Client: Which surface of this bacterial GIY-YIG domain-containing protein does my antibody Fv cover?

The target: MYYVYILRSSKSNILYYGYTEDLKKRFNEHNNGKSKFTKGHLPWKLVFYCAFVNKQKAKDFELYLKSGSGKAFVYKRLVDVALVKDVKGNE

The starting design: VH: EVQLVQSGAEVKKPGSSVKVSCKASGGTLLHSYISWVRQAPGQGLEWMGGIIPIVDQTNYAQKFQGRVTITADESTSTAYMELSSLRSEDTAVYYCARSRAEFFDFILDSWGQGTLVTVSS VL: NFMLTQPHSVSESPGKTVTISCTRSSGSIGRNYVYWYQQRPGSAPTTVIYRDNKRPSGVPDRFSGSIDSSSNSASLTISGLKTEDEADYYCQSGSLIEIVIVFGGGTKLTVL

Co-folded model of the target and the binder:
Amino acid sequence: MYYVYILRSSKSNILYYGYTEDLKKRFNEHNNGKSKFTKGHLPWKLVFYCAFVNKQKAKDFELYLKSGSGKAFVYKRLVDVALVKDVKGNE
Amino acid sequence: EVQLVQSGAEVKKPGSSVKVSCKASGGTLLHSYISWVRQAPGQGLEWMGGIIPIVDQTNYAQKFQGRVTITADESTSTAYMELSSLRSEDTAVYYCARSRAEFFDFILDSWGQGTLVTVSS
Amino acid sequence: NFMLTQPHSVSESPGKTVTISCTRSSGSIGRNYVYWYQQRPGSAPTTVIYRDNKRPSGVPDRFSGSIDSSSNSASLTISGLKTEDEADYYCQSGSLIEIVIVFGGGTKLTVL
Repeated sequence: MYYVYILRSSKSNILYYGYTEDLKKRFNEHNNGKSKFTKGHLPWKLVFYCAFVNKQKAKDFELYLKSGSGKAFVYKRLVDVALVKDVKGNE
Repeated sequence: EVQLVQSGAEVKKPGSSVKVSCKASGGTLLHSYISWVRQAPGQGLEWMGGIIPIVDQTNYAQKFQGRVTITADESTSTAYMELSSLRSEDTAVYYCARSRAEFFDFILDSWGQGTLVTVSS
Repeated sequence: NFMLTQPHSVSESPGKTVTISCTRSSGSIGRNYVYWYQQRPGSAPTTVIYRDNKRPSGVPDRFSGSIDSSSNSASLTISGLKTEDEADYYCQSGSLIEIVIVFGGGTKLTVL
């Protein structure tokens, strides 16, 4: 299975968009400070994921979510956080 | 179709703990958000907390923070709720209920049969 | 942290229409999905409306859901009331940011 996921920082309310083949391992790596992009914003909560059987569809969806249109879609779904800024959205 | 089967009724003394189980039959809990909801006699539904088993992420209602522990065992497709320091006002039916953890959708589309916990001296 | 407020009880005659309100205390009702559950005595709740206004398979089309942003509320409307509709009804919503679920206080529907 191929996972596309979104984390929300409990510290700063920013969102992190990711792709992984092992969601549990990658989630724990983020929350154990083992990722340079996320260690400054611990702890993280999982707020969204999709599981794909097709790797390319997962990667296409990740690219979509990281695009301007994808981020606009995500912010509409997370309506309680209109003030949240995405500091990682252009990586 | 996933069916949720809970452990049987329990009678407990004040100050003790109870652990209720919720087993998925005909499926898995892997891609689920498993919630625990209680209902005191003649009262409404009260969400206690939930777990996303794929990452072992728990979320608790503020009222129960510190007294409730929710866990899941992927190998047995079973979720557990443990409530400690029981009082008479904890007498209720305890339900487990399932949502899909994928997508932003909190529909409780499957419910266990409920477990009556009676706290009396 | 928010509350969902429902009337304690509503009643109406068979064949008539009833509306049960669900008002959100803070944050916009329209930004999180609202769900409606029916509960009969001695039974677990069952879903009658999901994602604001959709019916699960097997739920009659006389059940409908709506959102009113101006009053910050959701509504369950039951038309053509039947005696079998007599039950408790709960609205439910959540917070996507906190990954929490909130129920309304419940409404007892009596069909006279």

Consultant: It covers a largely hydrophobic patch of strands and neighboring helices, plus an adjoining loop. The heavy chain lies over target Tyr3, Leu23, Phe27 and the strand from Lys45 to Cys50, while the light chain meets target Arg8 and the stretch from Arg77 to Val81. All structures and outcomes here are computed, with no experiment to confirm them.

Numbering is sequential along each chain. I mark binder residues as heavy or light; unmarked residues belong to the target.

Client: What does heavy I54Y do in CDR-H2?

Consultant: It ranks lower than the start, which remains the current lead. Isoleucine rests against Tyr3, Leu23 and Tyr49. Tyrosine adds a hydrogen bond to Tyr3 but leaves Tyr49, the pose shifts, and light Glu98 loses its salt bridge to Arg8. The ring may be too bulky.

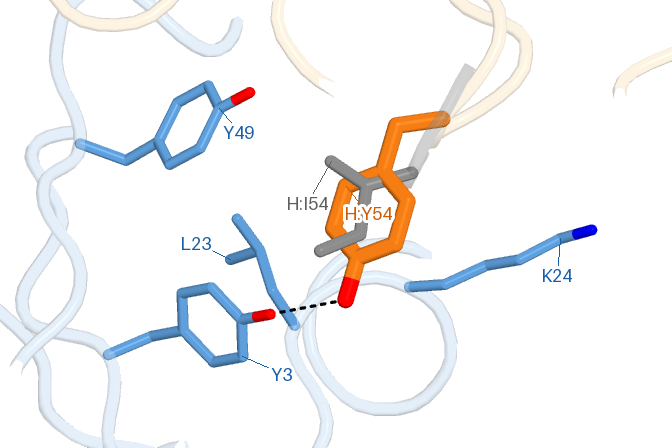
Heavy I54Y, old side chain gray and new orange, with target Tyr3, Leu23, Lys24 and Tyr49 in blue. Throughout, dashed lines are the polar contacts of just the one model drawn; the text follows the consensus of the predictions, so the two can differ.

Client: And heavy H31M with heavy F104Y?

Consultant: This mutant underperforms in silico. In CDR-H1, methionine gives up histidine's contact with Tyr3 and lies against Tyr49 and Cys50. In CDR-H3, tyrosine keeps Leu78 but trades Val47 and Phe48 for Arg77. Lost hydrophobic contact may matter, though neither change is isolated.

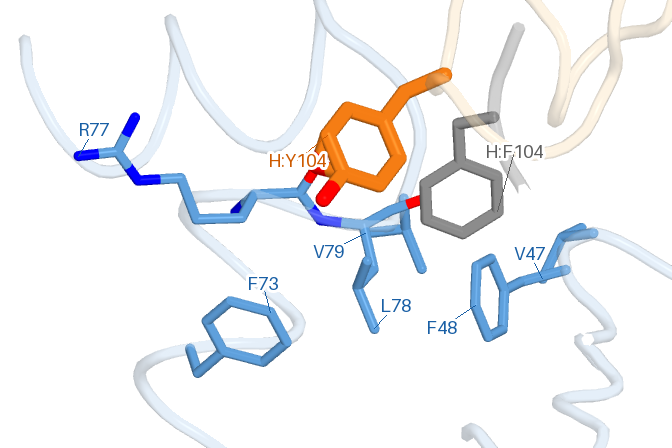
Heavy F104Y among target Val47, Phe48, Arg77 and Leu78.

Client: How about heavy I52Y?

Consultant: The calculation disfavors it. Either side chain only grazes Leu46, but with tyrosine the binder shifts, losing contacts with Lys45, Val47 and Tyr49. The extra bulk seems to disturb the surrounding fit.

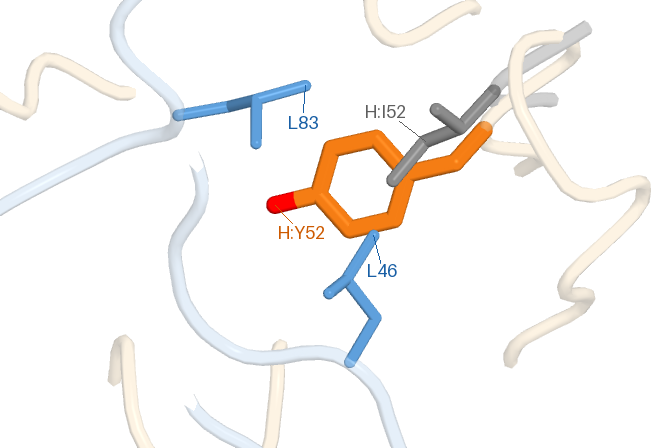
Heavy I52Y with target Leu46 and Leu83.

Client: What happens with light S95R in CDR-L3?

Consultant: It is predicted to be neutral, so serine stays. A hydrogen bond to Asp80 becomes a salt bridge, while the bridge from light Glu98 to Arg8 disappears, perhaps an even trade.

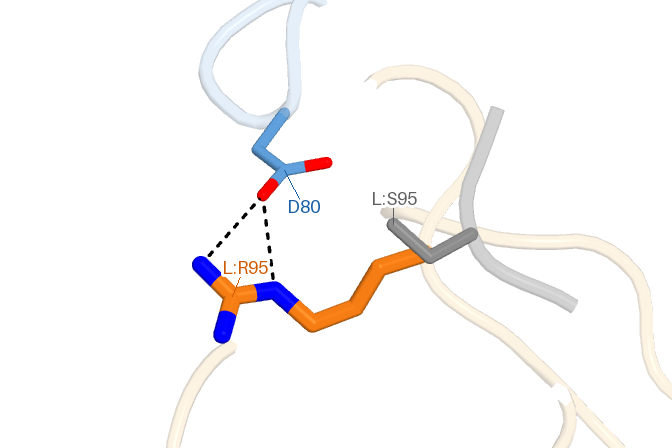
Light S95R beside target Asp80.

Client: And heavy E102N in CDR-H3?

Consultant: It ranks level with the current lead. Asparagine lacks glutamate's contact with Tyr49, though new contacts elsewhere with Phe27 and Phe48 may compensate.

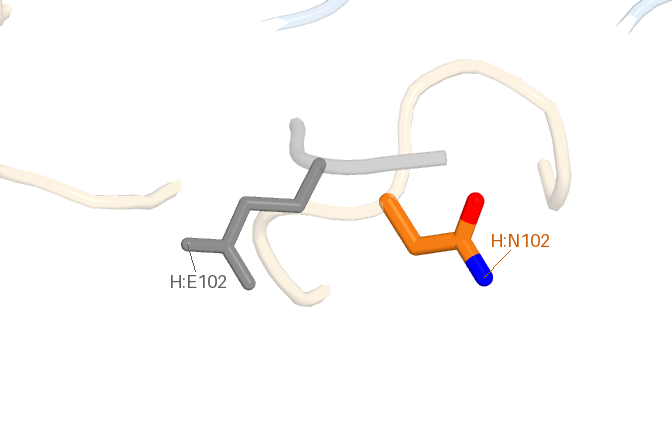
Heavy E102N, with the old binder overlaid on the new pose.

Client: What about its neighbor, heavy F103G?

Consultant: That is predicted to improve binding, and the mutant becomes the current lead. Phenylalanine leans on Cys50, whereas glycine forms a backbone-to-backbone hydrogen bond with Tyr49. Removing the side chain plausibly lets the loop approach the strand closely enough to pair with it.

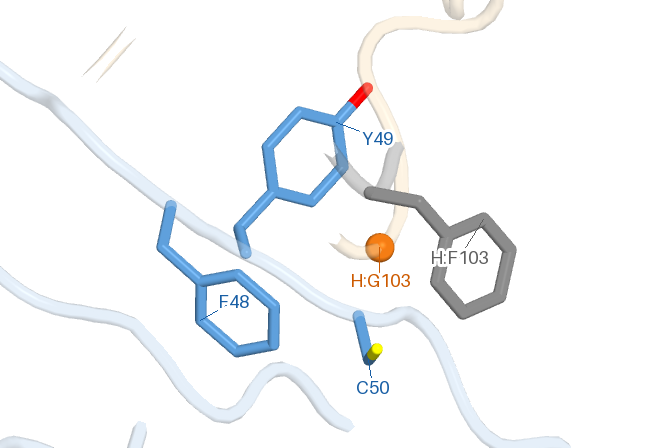
Heavy F103G alongside target Phe48, Tyr49 and Cys50.

Client: How does heavy F104I compare with that?

Consultant: About equally, so phenylalanine stays. Its ring touches Phe48, Phe73 and Leu78, while isoleucine reaches only Phe48. The shifted pose brings heavy His31 against Tyr49, possibly offsetting the loss.

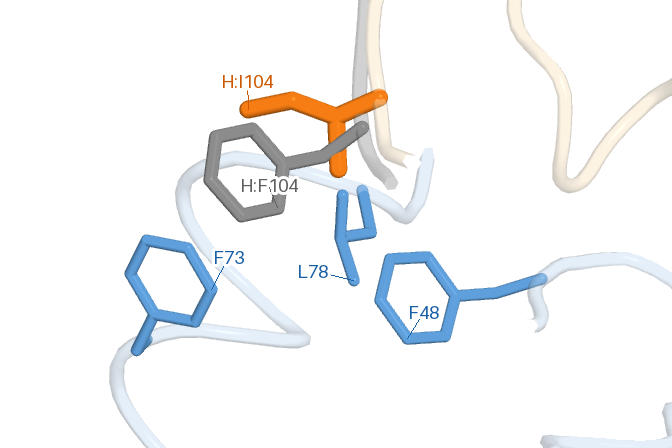
Heavy F104I with target Phe48, Phe73 and Leu78.

Client: And heavy P53V in CDR-H2?

Consultant: It outperforms the current lead in silico and is carried forward. Neither residue has a lasting target contact, but heavy His31 now presses on Tyr49 and heavy Gln57 on Phe27. Releasing proline's backbone constraint may help nearby residues settle.

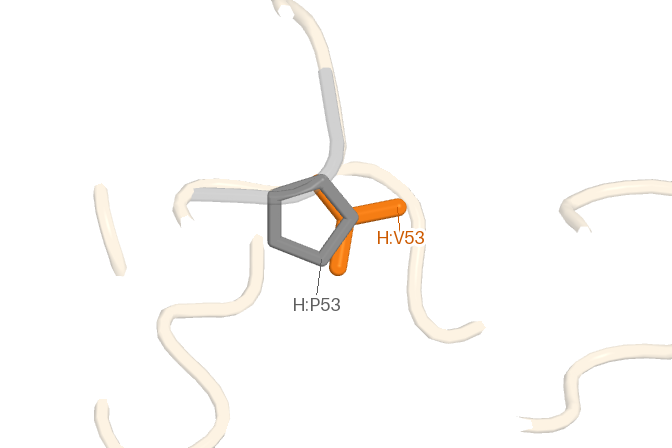
Heavy P53V, with no target residue near enough to draw.

Client: What of heavy T58D together with heavy A101Y?

Consultant: The pair is predicted to be deleterious. Heavy position 58 merely brushes Lys45 either way. Tyrosine keeps alanine's Tyr49 contact and hydrogen-bonds to the backbone of Val47 and Phe48, but heavy Gln57 leaves Phe27 and heavy Glu102 leaves Tyr49. Crowding is possible, though I cannot blame either change alone.

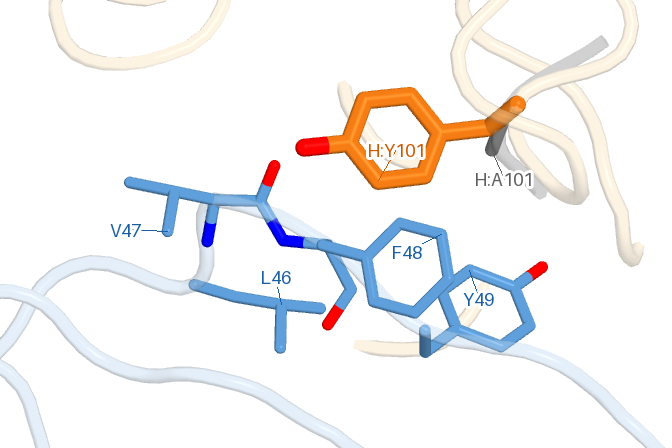
Heavy A101Y beside target Leu46, Val47, Phe48 and Tyr49.

Client: How does heavy Q57N fare?

Consultant: It ranks far lower. Glutamine lies against Phe27, Lys45 and Leu46 and hydrogen-bonds to the Leu46 backbone. Asparagine, one carbon shorter, holds none of these, so reach appears essential. Heavy Asp56 also loses its salt bridge to Lys24, and heavy Asn59 its hydrogen bond to Lys45.

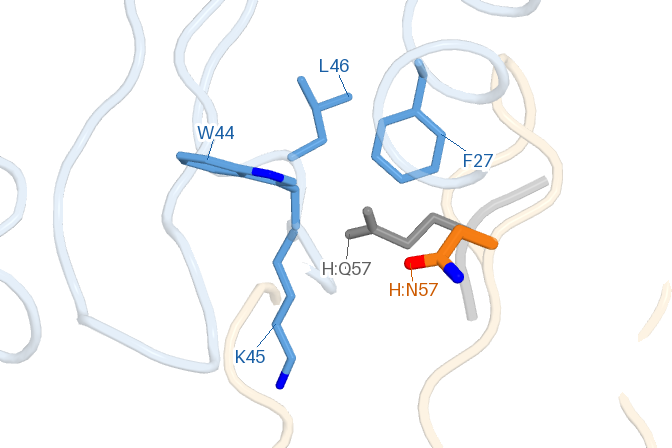
Heavy Q57N with target Phe27, Trp44, Lys45 and Leu46.

Client: And light I97D in CDR-L3?

Consultant: It is predicted to impair binding. Isoleucine touches Arg8 and Leu78, and its backbone hydrogen-bonds to Arg8. Aspartate makes a salt bridge with Arg8 but loses that hydrogen bond and Leu78, and sits near Asp80. Repulsion and lost packing probably outweigh the bridge.

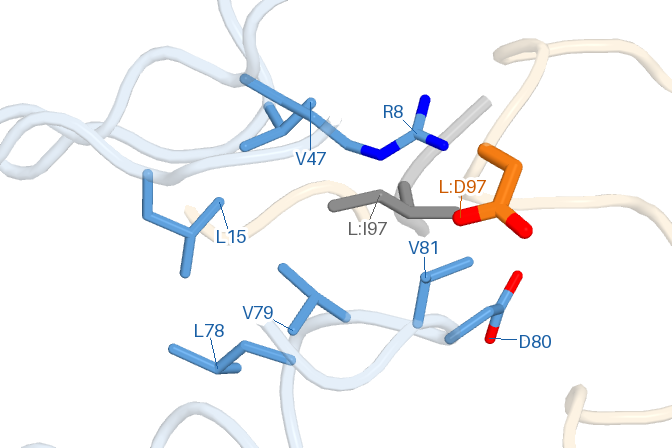
Light I97D among target Arg8, Leu78 and Asp80.

Client: What does heavy I54L give?

Consultant: Essentially a tie, so isoleucine stays. Leucine, equally large and also aliphatic, keeps Tyr3, Leu23 and Tyr49, although heavy His31 no longer rests against Tyr49.

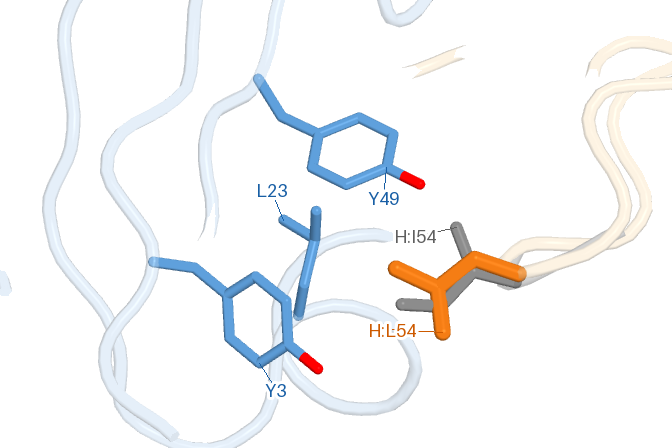
Heavy I54L with target Tyr3, Leu23 and Tyr49.

Client: And heavy I54W?

Consultant: It is strongly disfavored by the calculation. Tryptophan meets the same residues, but heavy His31 loses its Tyr49 packing and heavy Asp56 its Lys24 bridge, while heavy Glu102 gains Cys50 and Ala51. Taken with tyrosine and leucine, this suggests a site sized for a medium aliphatic side chain.

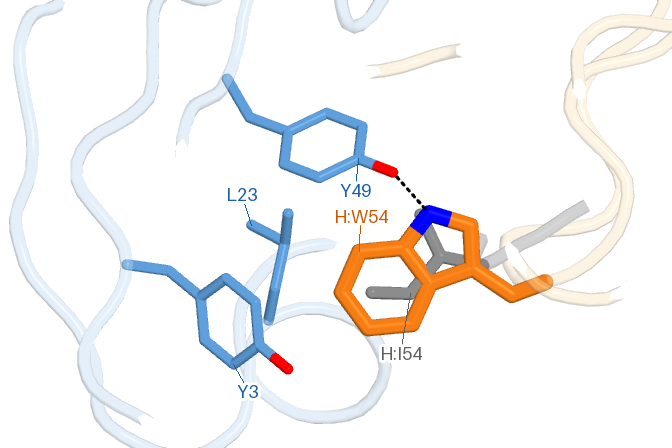
Heavy I54W with target Tyr3, Leu23 and Tyr49.

Client: What about heavy I107L with light Y33G?

Consultant: This mutant ranks higher and becomes the current lead. Heavy position 107, in CDR-H3, makes no persistent target contact before or after. In CDR-L1, glycine removes tyrosine's hydrogen bond and packing with Arg77. The contacts do not explain the gain, and neither change can take sole credit.

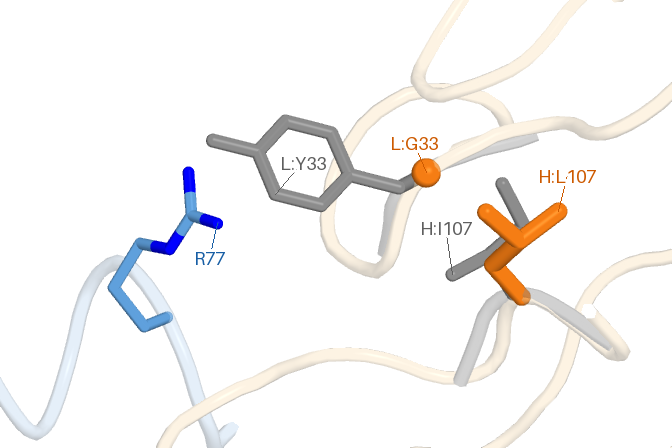
Light Y33G and heavy I107L, with target Arg77.

Client: How does heavy D56I do?

Consultant: It is predicted to be neutral and is not kept. Isoleucine only skims Lys24, where aspartate makes a salt bridge, so that bridge appears dispensable.

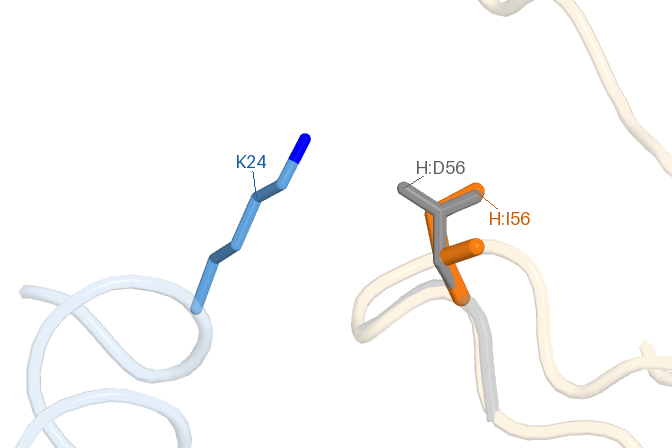
Heavy D56I beside target Lys24.

Client: And heavy V55W, next door?

Consultant: It underperforms by a wide margin in silico. Valine nestles among Leu23, Phe27 and Leu46. Tryptophan also reaches Leu7, but heavy Gln57 loses Phe27 and the Lys24 bridge breaks. The large ring probably displaces its neighbors.

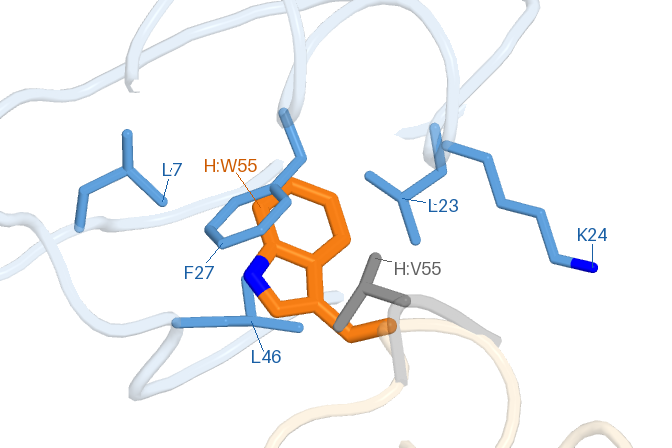
Heavy V55W among target Leu7, Leu23, Phe27 and Leu46.

Client: What happens with heavy A101L?

Consultant: It ranks lower. Leucine still touches Tyr49, and heavy Phe104 gains Val47, but Tyr49 loses its contact with heavy Glu102 and its backbone bond to heavy Gly103. A small residue likely keeps CDR-H3 close to the strand, which also fits the tyrosine-containing mutant.

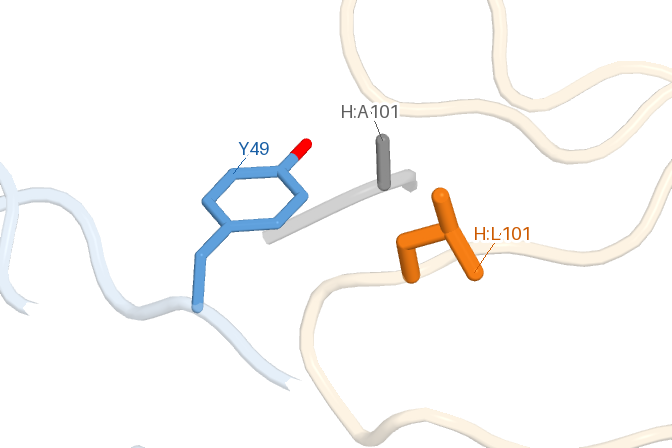
Heavy A101L beside target Tyr49.

Client: And light R31H with light R51S?

Consultant: The calculation has no clear preference, so the current lead stands. In CDR-L1, histidine retains arginine's hydrogen bonds to the Lys76 and Val79 backbone and adds one to Asp80's, but forfeits the Asp80 salt bridge. In CDR-L2, serine removes a positive charge near Arg77. These effects may cancel.

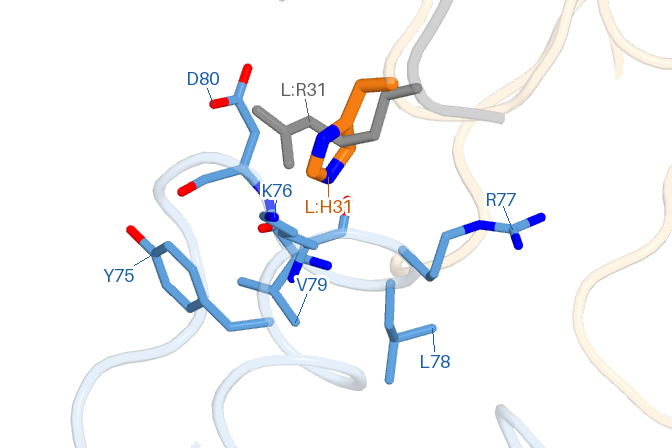
Light R31H with target Lys76, Arg77, Val79 and Asp80.

Client: Which design ranks highest overall?

Consultant: The one carrying heavy P53V, F103G and I107L with light Y33G, which ranks far higher than the start and has a confidently predicted interface.

Its sequence: VH: EVQLVQSGAEVKKPGSSVKVSCKASGGTLLHSYISWVRQAPGQGLEWMGGIIVIVDQTNYAQKFQGRVTITADESTSTAYMELSSLRSEDTAVYYCARSRAEGFDFLLDSWGQGTLVTVSS VL: NFMLTQPHSVSESPGKTVTISCTRSSGSIGRNGVYWYQQRPGSAPTTVIYRDNKRPSGVPDRFSGSIDSSSNSASLTISGLKTEDEADYYCQSGSLIEIVIVFGGGTKLTVL

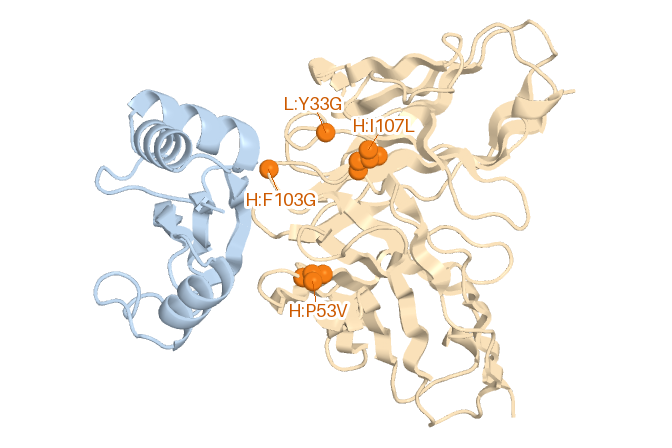
The final complex, target pale blue and binder pale orange, with side chains that differ from the start as orange spheres.

Client: So what does this target want from a binder?

Consultant: The predictions favor compact aliphatic residues at heavy 54 and 55, against Tyr3, Leu23, Phe27 and Leu46, and a glutamine at heavy 57 that reaches the Leu46 backbone. They favor alanine at heavy 101 and glycine at heavy 103, pairing with the Tyr49 backbone, followed by a hydrophobic heavy 104 against Phe48. Valine is preferred to proline at heavy 53.

In the modelled interface, light Leu96, light Ile97 and light Ile99 cover Leu78, Arg8 and Val47, while light 31 hydrogen-bonds to the backbone around Val79. The predictions argue against aromatic bulk at heavy 52, 54 and 55, enlarging heavy 101, shortening heavy 57, and placing an acid at light 97 near Asp80. Close fit and backbone hydrogen bonds appear to matter more than any individual salt bridge.